# Reworking a minibinder against a PilZ domain protein

The target was a PilZ domain protein from Desulfuromonadia.

Target sequence: MEGRKSKRLSVEVGCWLVEMDGATCLYTFDLSDEGVAVITEDPLPVGRSVILQFFTPRSASAVTLKAQVVWSRLEPEGAMGLRFVEMDVRGRETLREFMRLLLEQRQRERPVR

Starting minibinder, the first working design: SEERRERLVRRLERAFDRALERFEREGRRRGPDEPYEPPELFDLRTGRPTRFPGMVSRELLKARFEDIIDVARSL

A model of the two together, with the target as the first chain:
């Protein structure tokens, strides 16, 4: 085993972010089984709770998670990081399966652009 | 509150209906040899344009919108 706390996937994945004030669609750039980072011109304040839904273009299923903003910045580009919260065992297994499928798909595609 | 949740759901339904109408209208204008691009969507918090990742069909876009409405109803 790699001895890491969690695995990270440096892949772009589509994500809906939903909160009581609205919803938006974002690209993620750093996804793990503990959290995610997203690029956004309007990062939310630290501490904000949201619902995230990850999806791929080819799948009808999605992974829906609760998360909390743990850092945000405007420089050098707008971004924020979110930690997944209130995950039960089934939710964690679903996320890991989603990430495994993303990794397998990347390995079959062209690895470098 | 239930009132806030219902307002959010109605806002999402209207925005998604507009996005689907735009998707059909703009998709019909593309030539047969042009790659299909997803429609421009708006960030419902700010009103600014946002890119919808990777959707290539109306059916998939509609399914994703319905899932989001379900999430919003459970808030």
């Amino acid at each position: 085993m790699e001895g890491r706390k969690s695995k990270r996937l440096s892949v772009e994945v589509g994500c809906w972010l939903v909160e009581m004030d609205g919803a938006t669609c974002l690209y993620t750039f750093d996804l793990s089984d503990e959290g995610v980072a997203v690029i956004t011109e309007d990062p939310l304040p630290v501490g904000r709770s949201v619902i995230l839904q990850f999806f791929t273009p080819r799948s009808a299923s999605a992974v829906t998670l609760k998360a909390q903003v743990v850092w945000s910045r405007l420089e050098p580009e707008g971004a924020m990081g979110l930690r997944f919260v209130e995950m039960d065992v089934r939710g964690r297994e679903t996320l890991r399966e989603f990430m495994r499928l993303l990794l397998e798909q990347r390995q079959r595609e062209r690895p470098v652009r | 509150s239930e009132e806030r949740r219902e307002r959010l759901v109605r806002r999402l339904e209207r925005a998604f209906d507009r996005a689907l109408e735009r998707f059909e209208r703009e998709g019909r204008r593309r030539g047969p040899d042009e790659p299909y691009e997803p429609p421009e969507l708006f960030d419902l918090r700010t009103g600014r344009p946002t890119r919808f990742p990777g959707m290539v069909s109306r059916e998939l876009l509609k399914a994703r919108f319905e899932d989001i409405i379900d999430v919003a109803r459970s808030l």

Every structure here was predicted, and every verdict on binding was computed from how the modelled interface scored; nothing was measured.

## p.Asp67Met with p.Val71Trp

The mutant carrying p.Asp67Met and p.Val71Trp was classified, as a prediction, as affinity-reducing, so the working design stood. Both positions lie on the binder's second helix. Val71 had packed against the target's Ile51, while Asp67 only grazed Gln53, Ala60 and Ala62. The model could not place the mutant reliably, so its new contacts cannot be read. Trp is far bulkier than Val and may not have fitted beside Ile51, but the two changes were not separated.

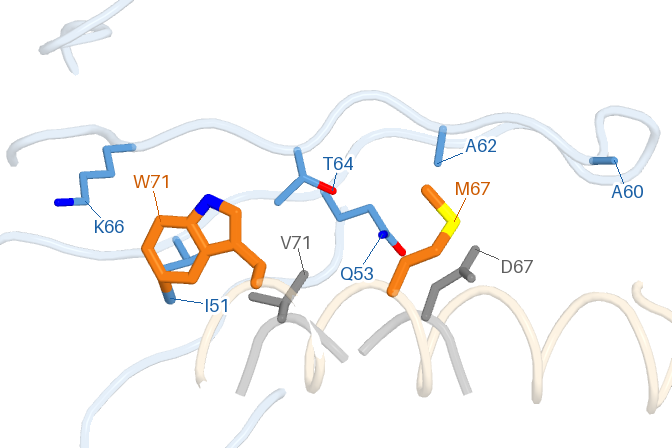
Close-up of p.Val71Trp and p.Asp67Met near the target's Ile51, Gln53, Ala60 and Ala62, with the old side chains gray, the new ones orange and the target's residues blue. These views use one predicted model apiece and draw its polar contacts as dashes; the discussion ignores those that don't recur across predictions.

## p.Leu12Gln with p.Arg45Ala

Per the model, p.Leu12Gln and p.Arg45Ala together probably lowered affinity for the target, and neither was kept. Leu12, on the first helix, made only slight contact with the target's Ala23. Arg45, in the binder's loop, did much more: it packed on Glu19 and Gly22, formed a salt bridge with Glu19, and its side chain hydrogen-bonded to the backbone of Asp42. Ala has no charge with which to replace that salt bridge, a likely contributor to the loss. No trustworthy pose emerged for the mutant.

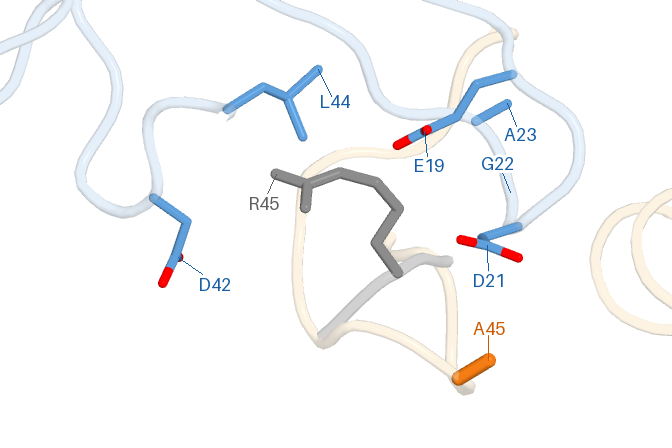
Close-up of p.Arg45Ala, with the variant laid onto the earlier design's pose, near the target's Glu19, Gly22 and Asp42.

## p.Thr50Leu with p.Leu75Gln

The variant with p.Thr50Leu and p.Leu75Gln was predicted to lose affinity for the target, and the working design was unchanged. The side chain of Thr50, a loop residue, had hydrogen-bonded to the backbone of the target's Cys25. Leu75, near the binder's C-terminus, had packed on Met20 and Ile51. The changes put a nonpolar side chain where a hydrogen bond had been and a polar one where there had been greasy packing, a plausible double mismatch. The mutant's own pose was too uncertain to show what replaced those contacts.

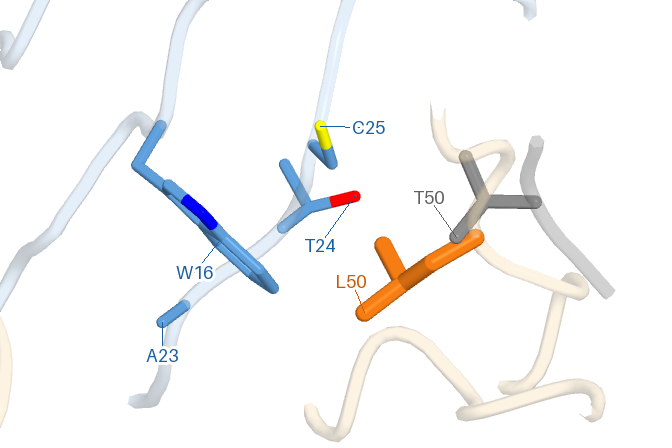
Close-up of p.Thr50Leu, with the variant laid onto the earlier design's pose, near the target's Thr24 and Cys25.

## p.Asp43Glu with p.Asp67Glu

The binding outcome for p.Asp43Glu and p.Asp67Glu, with the working design as the point of comparison, was predicted to be a wash, and the changes were not carried forward. In the loop, Asp43 had packed on and hydrogen-bonded to the target's Thr24, close to the like-charged Asp42. Glu43 held no lasting contact. On the second helix, Glu67 gained a hydrogen bond to Gln53. Elsewhere, the binder's Arg45 lost its packing on Glu19 and Gly22 and its salt bridge with Glu19. The new hydrogen bond may have offset part of that cost.

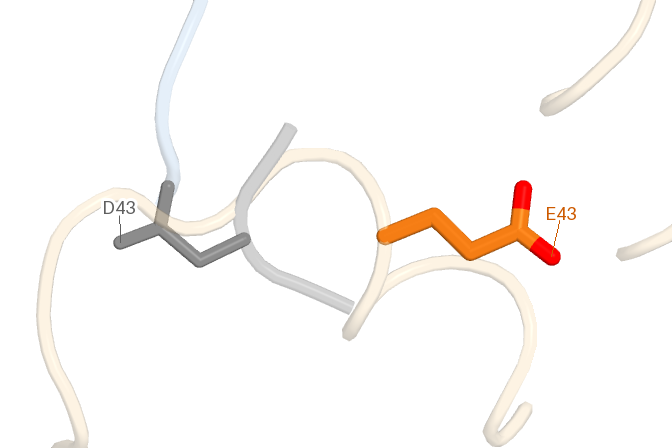
Close-up of p.Asp43Glu, with the old binder laid onto the new pose and no target residue close enough to be drawn.

## p.Arg4Glu with p.Arg64Met

The affinity predicted for the mutant with p.Arg4Glu and p.Arg64Met trailed that of the working design, which was retained. Arg4, on the first helix, had packed on the target's Met20. Arg64, on the second, had packed on Phe55 and Ala60, while its side chain hydrogen-bonded to the backbone of Thr56, Ser59 and Ala60. Met is a poor substitute for such hydrogen bonding, which may have hurt. With no dependable pose and two changes at once, the blame cannot be assigned.

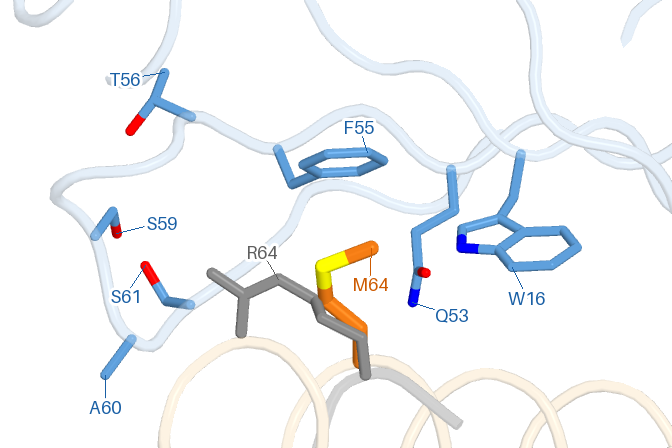
Close-up of p.Arg64Met near the target's Phe55, Thr56, Ser59 and Ala60.

## p.Ala63Gln with p.Asp67Asn

On the matter of p.Ala63Gln and p.Asp67Asn, predicted binding improved, and both entered the working design. Ala63, on the second helix, had made no lasting contact; Gln63 packed on the target's Ala60, perhaps simply because it is longer. Asn67 kept the same glancing approach to Gln53, Ala60 and Ala62 that Asp67 had made. Elsewhere, Arg5 gained packing on Met20, while Met55 lost its packing on Phe55 and Arg64 its hydrogen bond to the backbone of Ala60. The gain belongs to the pair.

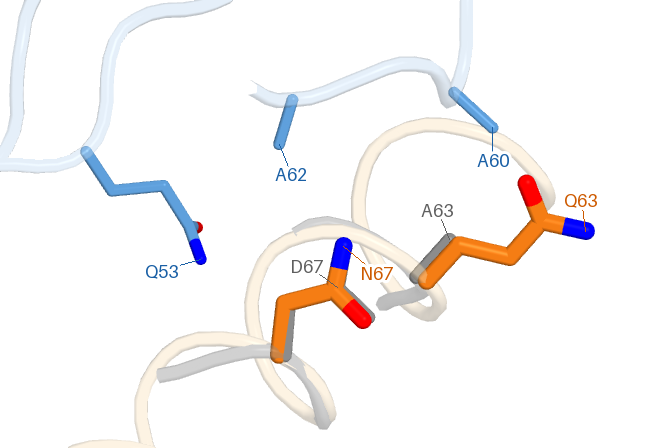
Close-up of p.Asp67Asn and p.Ala63Gln near the target's Gln53, Ala60 and Ala62.

## p.Val56Ile with p.Leu75Val

The mutant with p.Val56Ile and p.Leu75Val was classified by the model as affinity-reducing, and it was set aside. Val56, in the loop, had only skimmed the target's Pro57, and Ile56 held no steady contact at all. Leu75 had packed on Glu19, Met20 and Ile51; the shorter Val75 kept Met20 and Ile51 but not Glu19, perhaps for want of reach. Val71 gained packing on Thr64, though this did not rescue the prediction.

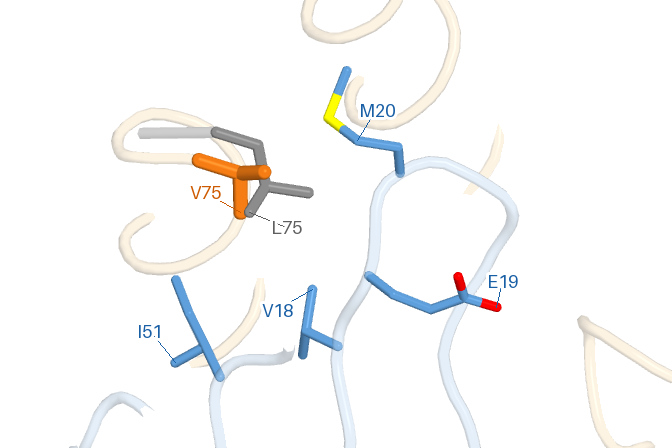
Close-up of p.Leu75Val near the target's Val18, Glu19, Met20 and Ile51.

## p.Asp43Asn

Per the model, p.Asp43Asn, tried alone, probably lowered affinity for the target, so Asp43 remained. Asp43 had both packed on and hydrogen-bonded to the target's Thr24; Asn43 kept only the packing. Losing that hydrogen bond may have mattered. Farther away, Arg5 lost its packing on Met20, and Arg45 lost the hydrogen bond from its side chain to the backbone of Asp42.

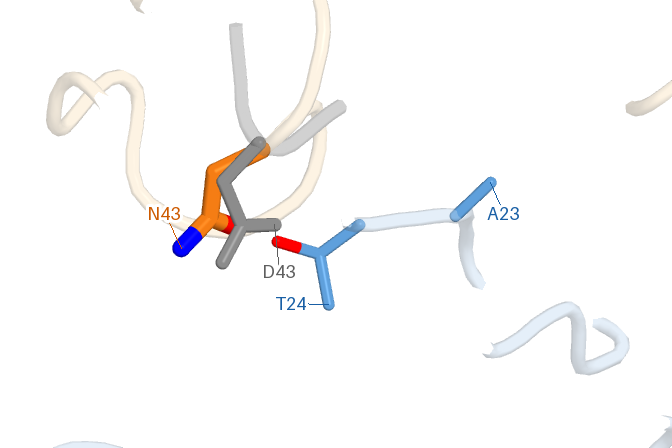
Close-up of p.Asp43Asn near the target's Ala23 and Thr24.

## p.Asp43Pro with p.Arg51Trp

The variant with p.Asp43Pro and p.Arg51Trp was predicted to lose affinity for the target, and the working design carried on without it. Pro43 abandoned Thr24 altogether, its side chain having no polar group to restore the hydrogen bond. Arg51, also in the loop, had packed on the target's Tyr27, whereas Trp51 merely approached it. The whole pose moved: Arg5 lost Met20, Leu41 lost Trp16, and the backbone hydrogen bond between the binder's Leu44 and the target's Ala23 disappeared. The separate effects remain unknown.

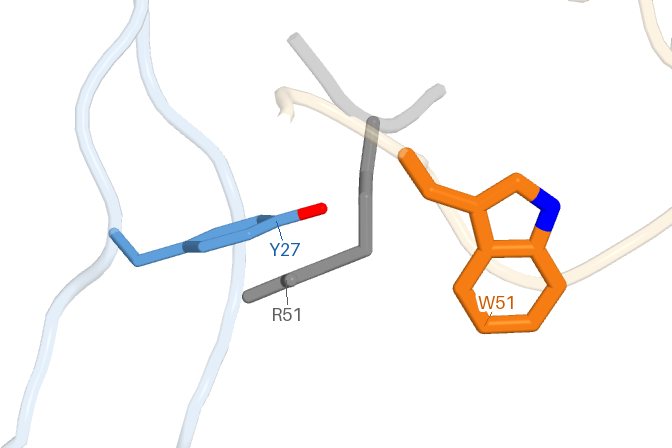
Close-up of p.Arg51Trp, with the old binder laid onto the new pose, near the target's Tyr27.

## p.Arg4Glu with p.Thr50Val

The binding outcome for p.Arg4Glu and p.Thr50Val, with the working design as the point of comparison, was a predicted loss, and neither was adopted. Arg4 now packed on the target's Met20 and formed a salt bridge with Asp21. Thr50 still used its side chain to hydrogen-bond to the backbone of Cys25. Glu4 would place a negative charge near the negative Asp21, a likely penalty. The mutant's pose was not reliable enough to test that reading, or to separate it from the effect of Val50.

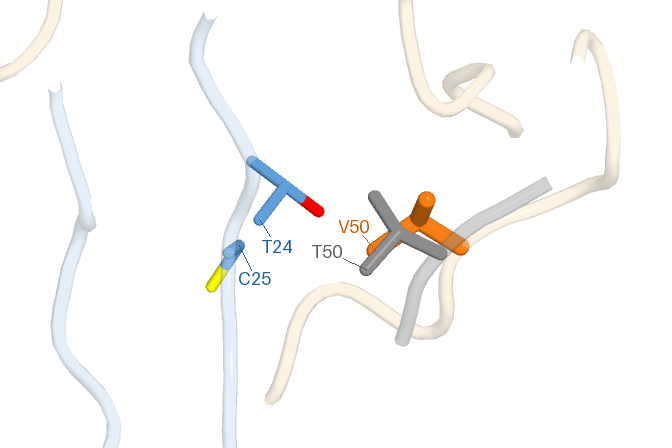
Close-up of p.Thr50Val, with the variant laid onto the earlier design's pose, near the target's Thr24 and Cys25.

## p.Asp43Leu with p.Leu60Phe

The affinity predicted for the mutant with p.Asp43Leu and p.Leu60Phe trailed that of the working design, which stayed in place. Leu43 gave up Thr24 for slight contact with the target's Cys25 and Tyr27; it could not replace the hydrogen bond. On the second helix, Phe60 kept its packing on Ser59 and Ala60 but lost Arg58. As the pose shifted, Arg11 and Asn67 gained side-chain hydrogen bonds to the backbones of Asp21 and Ala60, and Arg64 packed on Ala60. Against that, Arg5 lost Met20, Arg45 lost Gly22, and the Leu44–Ala23 backbone hydrogen bond broke.

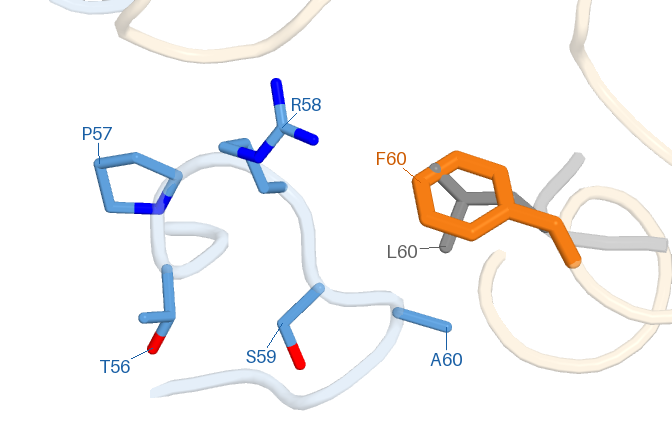
Close-up of p.Leu60Phe near the target's Pro57, Arg58, Ser59 and Ala60.

## p.Met55Lys with p.Ile68Ala

On the matter of p.Met55Lys and p.Ile68Ala, predicted binding improved, and both were carried forward. Met55, in the loop, had only brushed the target's Pro57 and Arg58, and Lys55 held no steady contact. On the second helix, Ile68 had packed on Trp16 and Gln53; Ala68 kept Trp16 alone. Leu12 now packed on Trp16, Phe52 on Cys25, and Arg11's side chain hydrogen-bonded to the backbone of Asp21. Arg5 lost Met20, while Phe16 and Leu41 left Trp16. A smaller residue at 68 may have eased the fit around Trp16, though the changes came together.

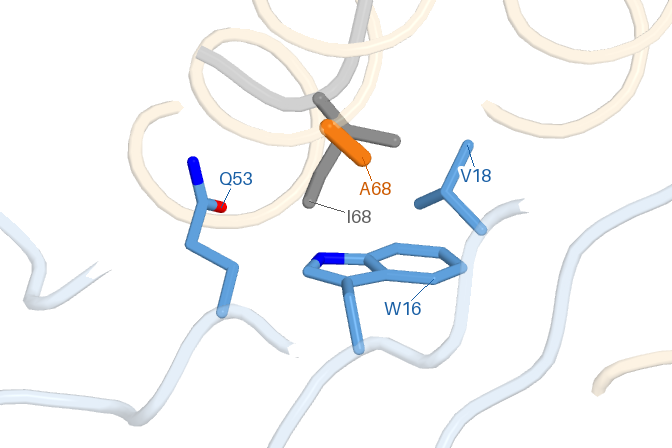
Close-up of p.Ile68Ala near the target's Trp16, Val18 and Gln53.

## p.Phe52Met with p.Pro53His

The mutant with p.Phe52Met and p.Pro53His was classified, again as a prediction, as strongly affinity-reducing, and the working design was left alone. These neighboring loop residues had met a largely nonpolar part of the target: Phe52 packed on Trp16, Cys25 and Phe55, and Pro53 on Gly14, Cys25, Tyr27 and Phe55. Met52 gave up the aromatic ring, which may have weakened that packing. The model offered no firm pose, and the pair cannot be split.

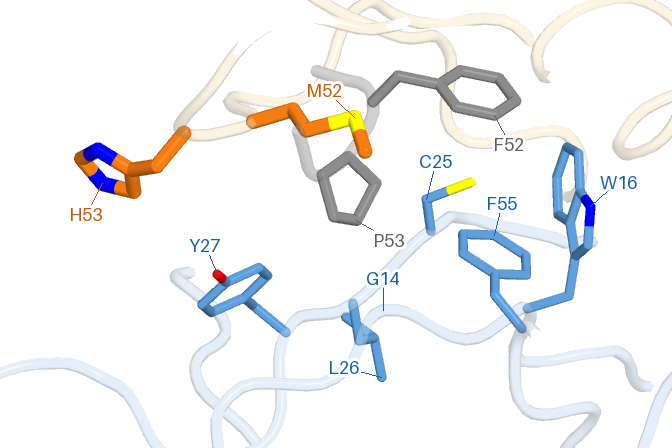
Close-up of p.Pro53His and p.Phe52Met, with the variant laid onto the earlier design's pose, near the target's Gly14, Trp16, Cys25, Tyr27 and Phe55.

## p.Arg22Ala with p.Asp43Asn

Per the model, p.Arg22Ala and p.Asp43Asn together probably boosted affinity for the target, and both joined the working design. Residue 22, on the first helix, had no steady target contact before or after. Asp43 by now packed on Thr24 without hydrogen-bonding to it, and still sat near the like-charged Asp42. Asn43 kept the packing and hydrogen-bonded to Asp42, so removing the charge clash may have helped. Leu12 gained Ala23, and Arg45 exchanged its hydrogen bond to Asp42's backbone for a salt bridge with that residue. Arg48 lost its salt bridge with Asp42, and Phe52 lost Trp16. Asn43 had fared worse alone in an earlier background, so its benefit may depend on context.

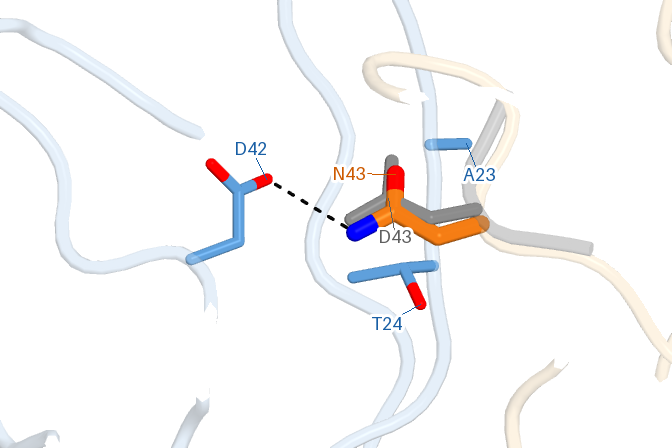
Close-up of p.Asp43Asn near the target's Ala23, Thr24 and Asp42.

## p.Leu41Phe with p.Pro53Arg

The variant with p.Leu41Phe and p.Pro53Arg was predicted to lose affinity for the target, and the working design did not change. In the loop, Leu41 had packed on the target's Cys25, while Phe41 packed on Trp16. Arg53 gained a salt bridge with Glu12 and a hydrogen bond from its own backbone to Tyr27, but gave up Pro53's packing on Gly14, Cys25 and Phe55. The added charge may not have repaid that nonpolar packing. Other contacts were exchanged too: Phe16 gained Trp16 as Leu12 lost it, and Asn43 hydrogen-bonded to Thr24 instead of Asp42.

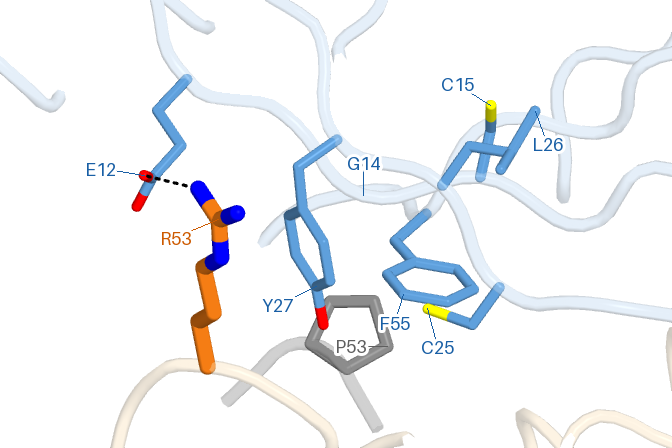
Close-up of p.Pro53Arg near the target's Glu12, Gly14, Cys25, Tyr27 and Phe55.

## p.Arg64His

The binding outcome for p.Arg64His, with the working design as the point of comparison, was a predicted gain, and His64 was kept. Arg64 had packed on the target's Phe55 and hydrogen-bonded to Trp16 through its own backbone. His64 packed on Phe55 and Pro57, and its side chain hydrogen-bonded to the backbone of Thr56 and Pro57. Being both aromatic and polar, His may suit this mixed surface. Phe16 and Leu41 also returned to Trp16, and Arg45 packed on Ala23, while Leu12 left Trp16 and Asn43 lost its hydrogen bond to Asp42. As the only change, it can be credited with the predicted gain.

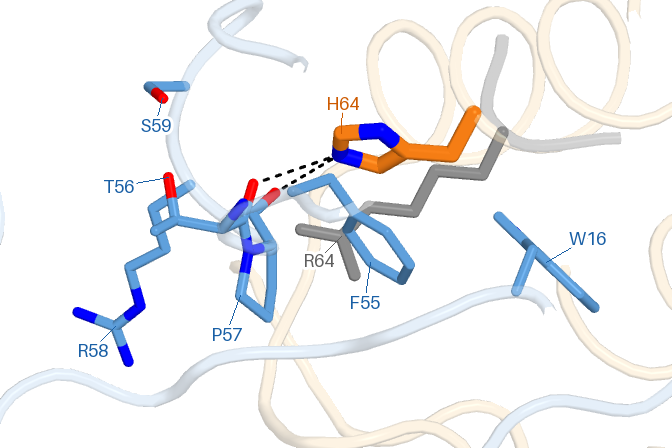
Close-up of p.Arg64His near the target's Trp16, Phe55, Thr56 and Pro57.

## p.Ala68Tyr

The affinity predicted for p.Ala68Tyr fell far below that of the working design, so Ala68 stayed. Ala68 had packed on the target's Trp16. Tyr68 packed on Trp16, Val18 and Ala23, and its side chain hydrogen-bonded to the backbone of Leu17, Glu19 and Gly22. Those local gains do not explain the result, but losses elsewhere might: Phe16 and Leu41 both came away from Trp16, perhaps displaced by Tyr's bulk.

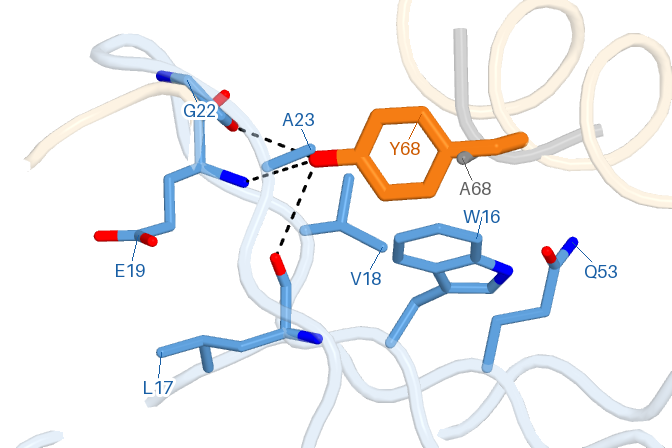
Close-up of p.Ala68Tyr near the target's Trp16, Leu17, Val18, Glu19, Gly22 and Ala23.

## The final design

The best design was therefore the one that gained p.Arg64His, predicted to bind far better than the starting minibinder. It also carried p.Arg22Ala, p.Asp43Asn, p.Met55Lys, p.Ala63Gln, p.Asp67Asn and p.Ile68Ala.

Final sequence: SEERRERLVRRLERAFDRALEAFEREGRRRGPDEPYEPPELFNLRTGRPTRFPGKVSRELLKQHFENAIDVARSL

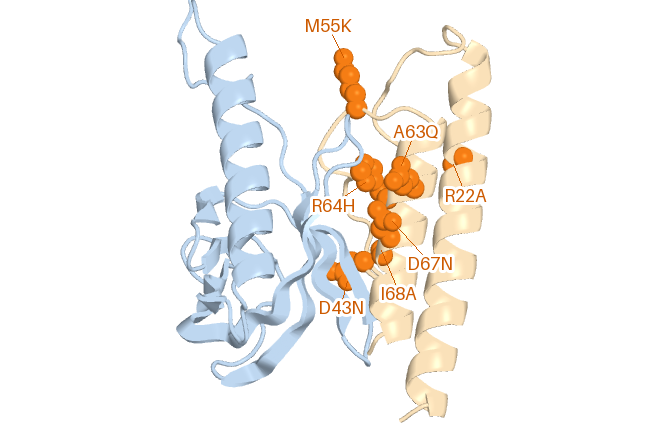
The whole final complex, with the target in pale blue, the binder in pale orange, and the side chains that differ from the start as orange spheres.

## What this target wants from a binder

The predictions favor nonpolar side chains around the target's Trp16, where the final design places Phe16, Leu41 and Phe65, with a small residue at 68. Tyr68 alone was strongly unfavorable, even with more local contacts. Phe52 and Pro53 cover the surface around Gly14, Cys25 and Phe55. Replacing both was predicted to be very costly, and Arg53 also lost, though alongside another change.

At the target's acidic edge, positive charge looks right. Arg4 pairs with Asp21, and Arg45 with Glu19 and Asp42. Glu4 and Ala45 appeared only in losing pairs, so the support is suggestive. At 43, Asn is in the best design, but it lost when tried alone earlier; Pro and Leu did worse in company, and Glu broke even.

Position 64 gives the clearest positive lesson: His, which can pack on Phe55 and Pro57 and hydrogen-bond to the nearby backbone, was favored on its own. Thr50 is best left able to hydrogen-bond to Cys25's backbone, since Leu and Val both appeared in losing mutants. At 75, Leu against Met20 and Ile51 seems preferable to Gln or Val, with the same caveat about paired changes. Gln63 and Asn67 are reasonable together, but their separate worth is unknown.

The main things to avoid are bulk at 68, negative charge facing Asp21, and the loss of nonpolar packing at 52 and 53.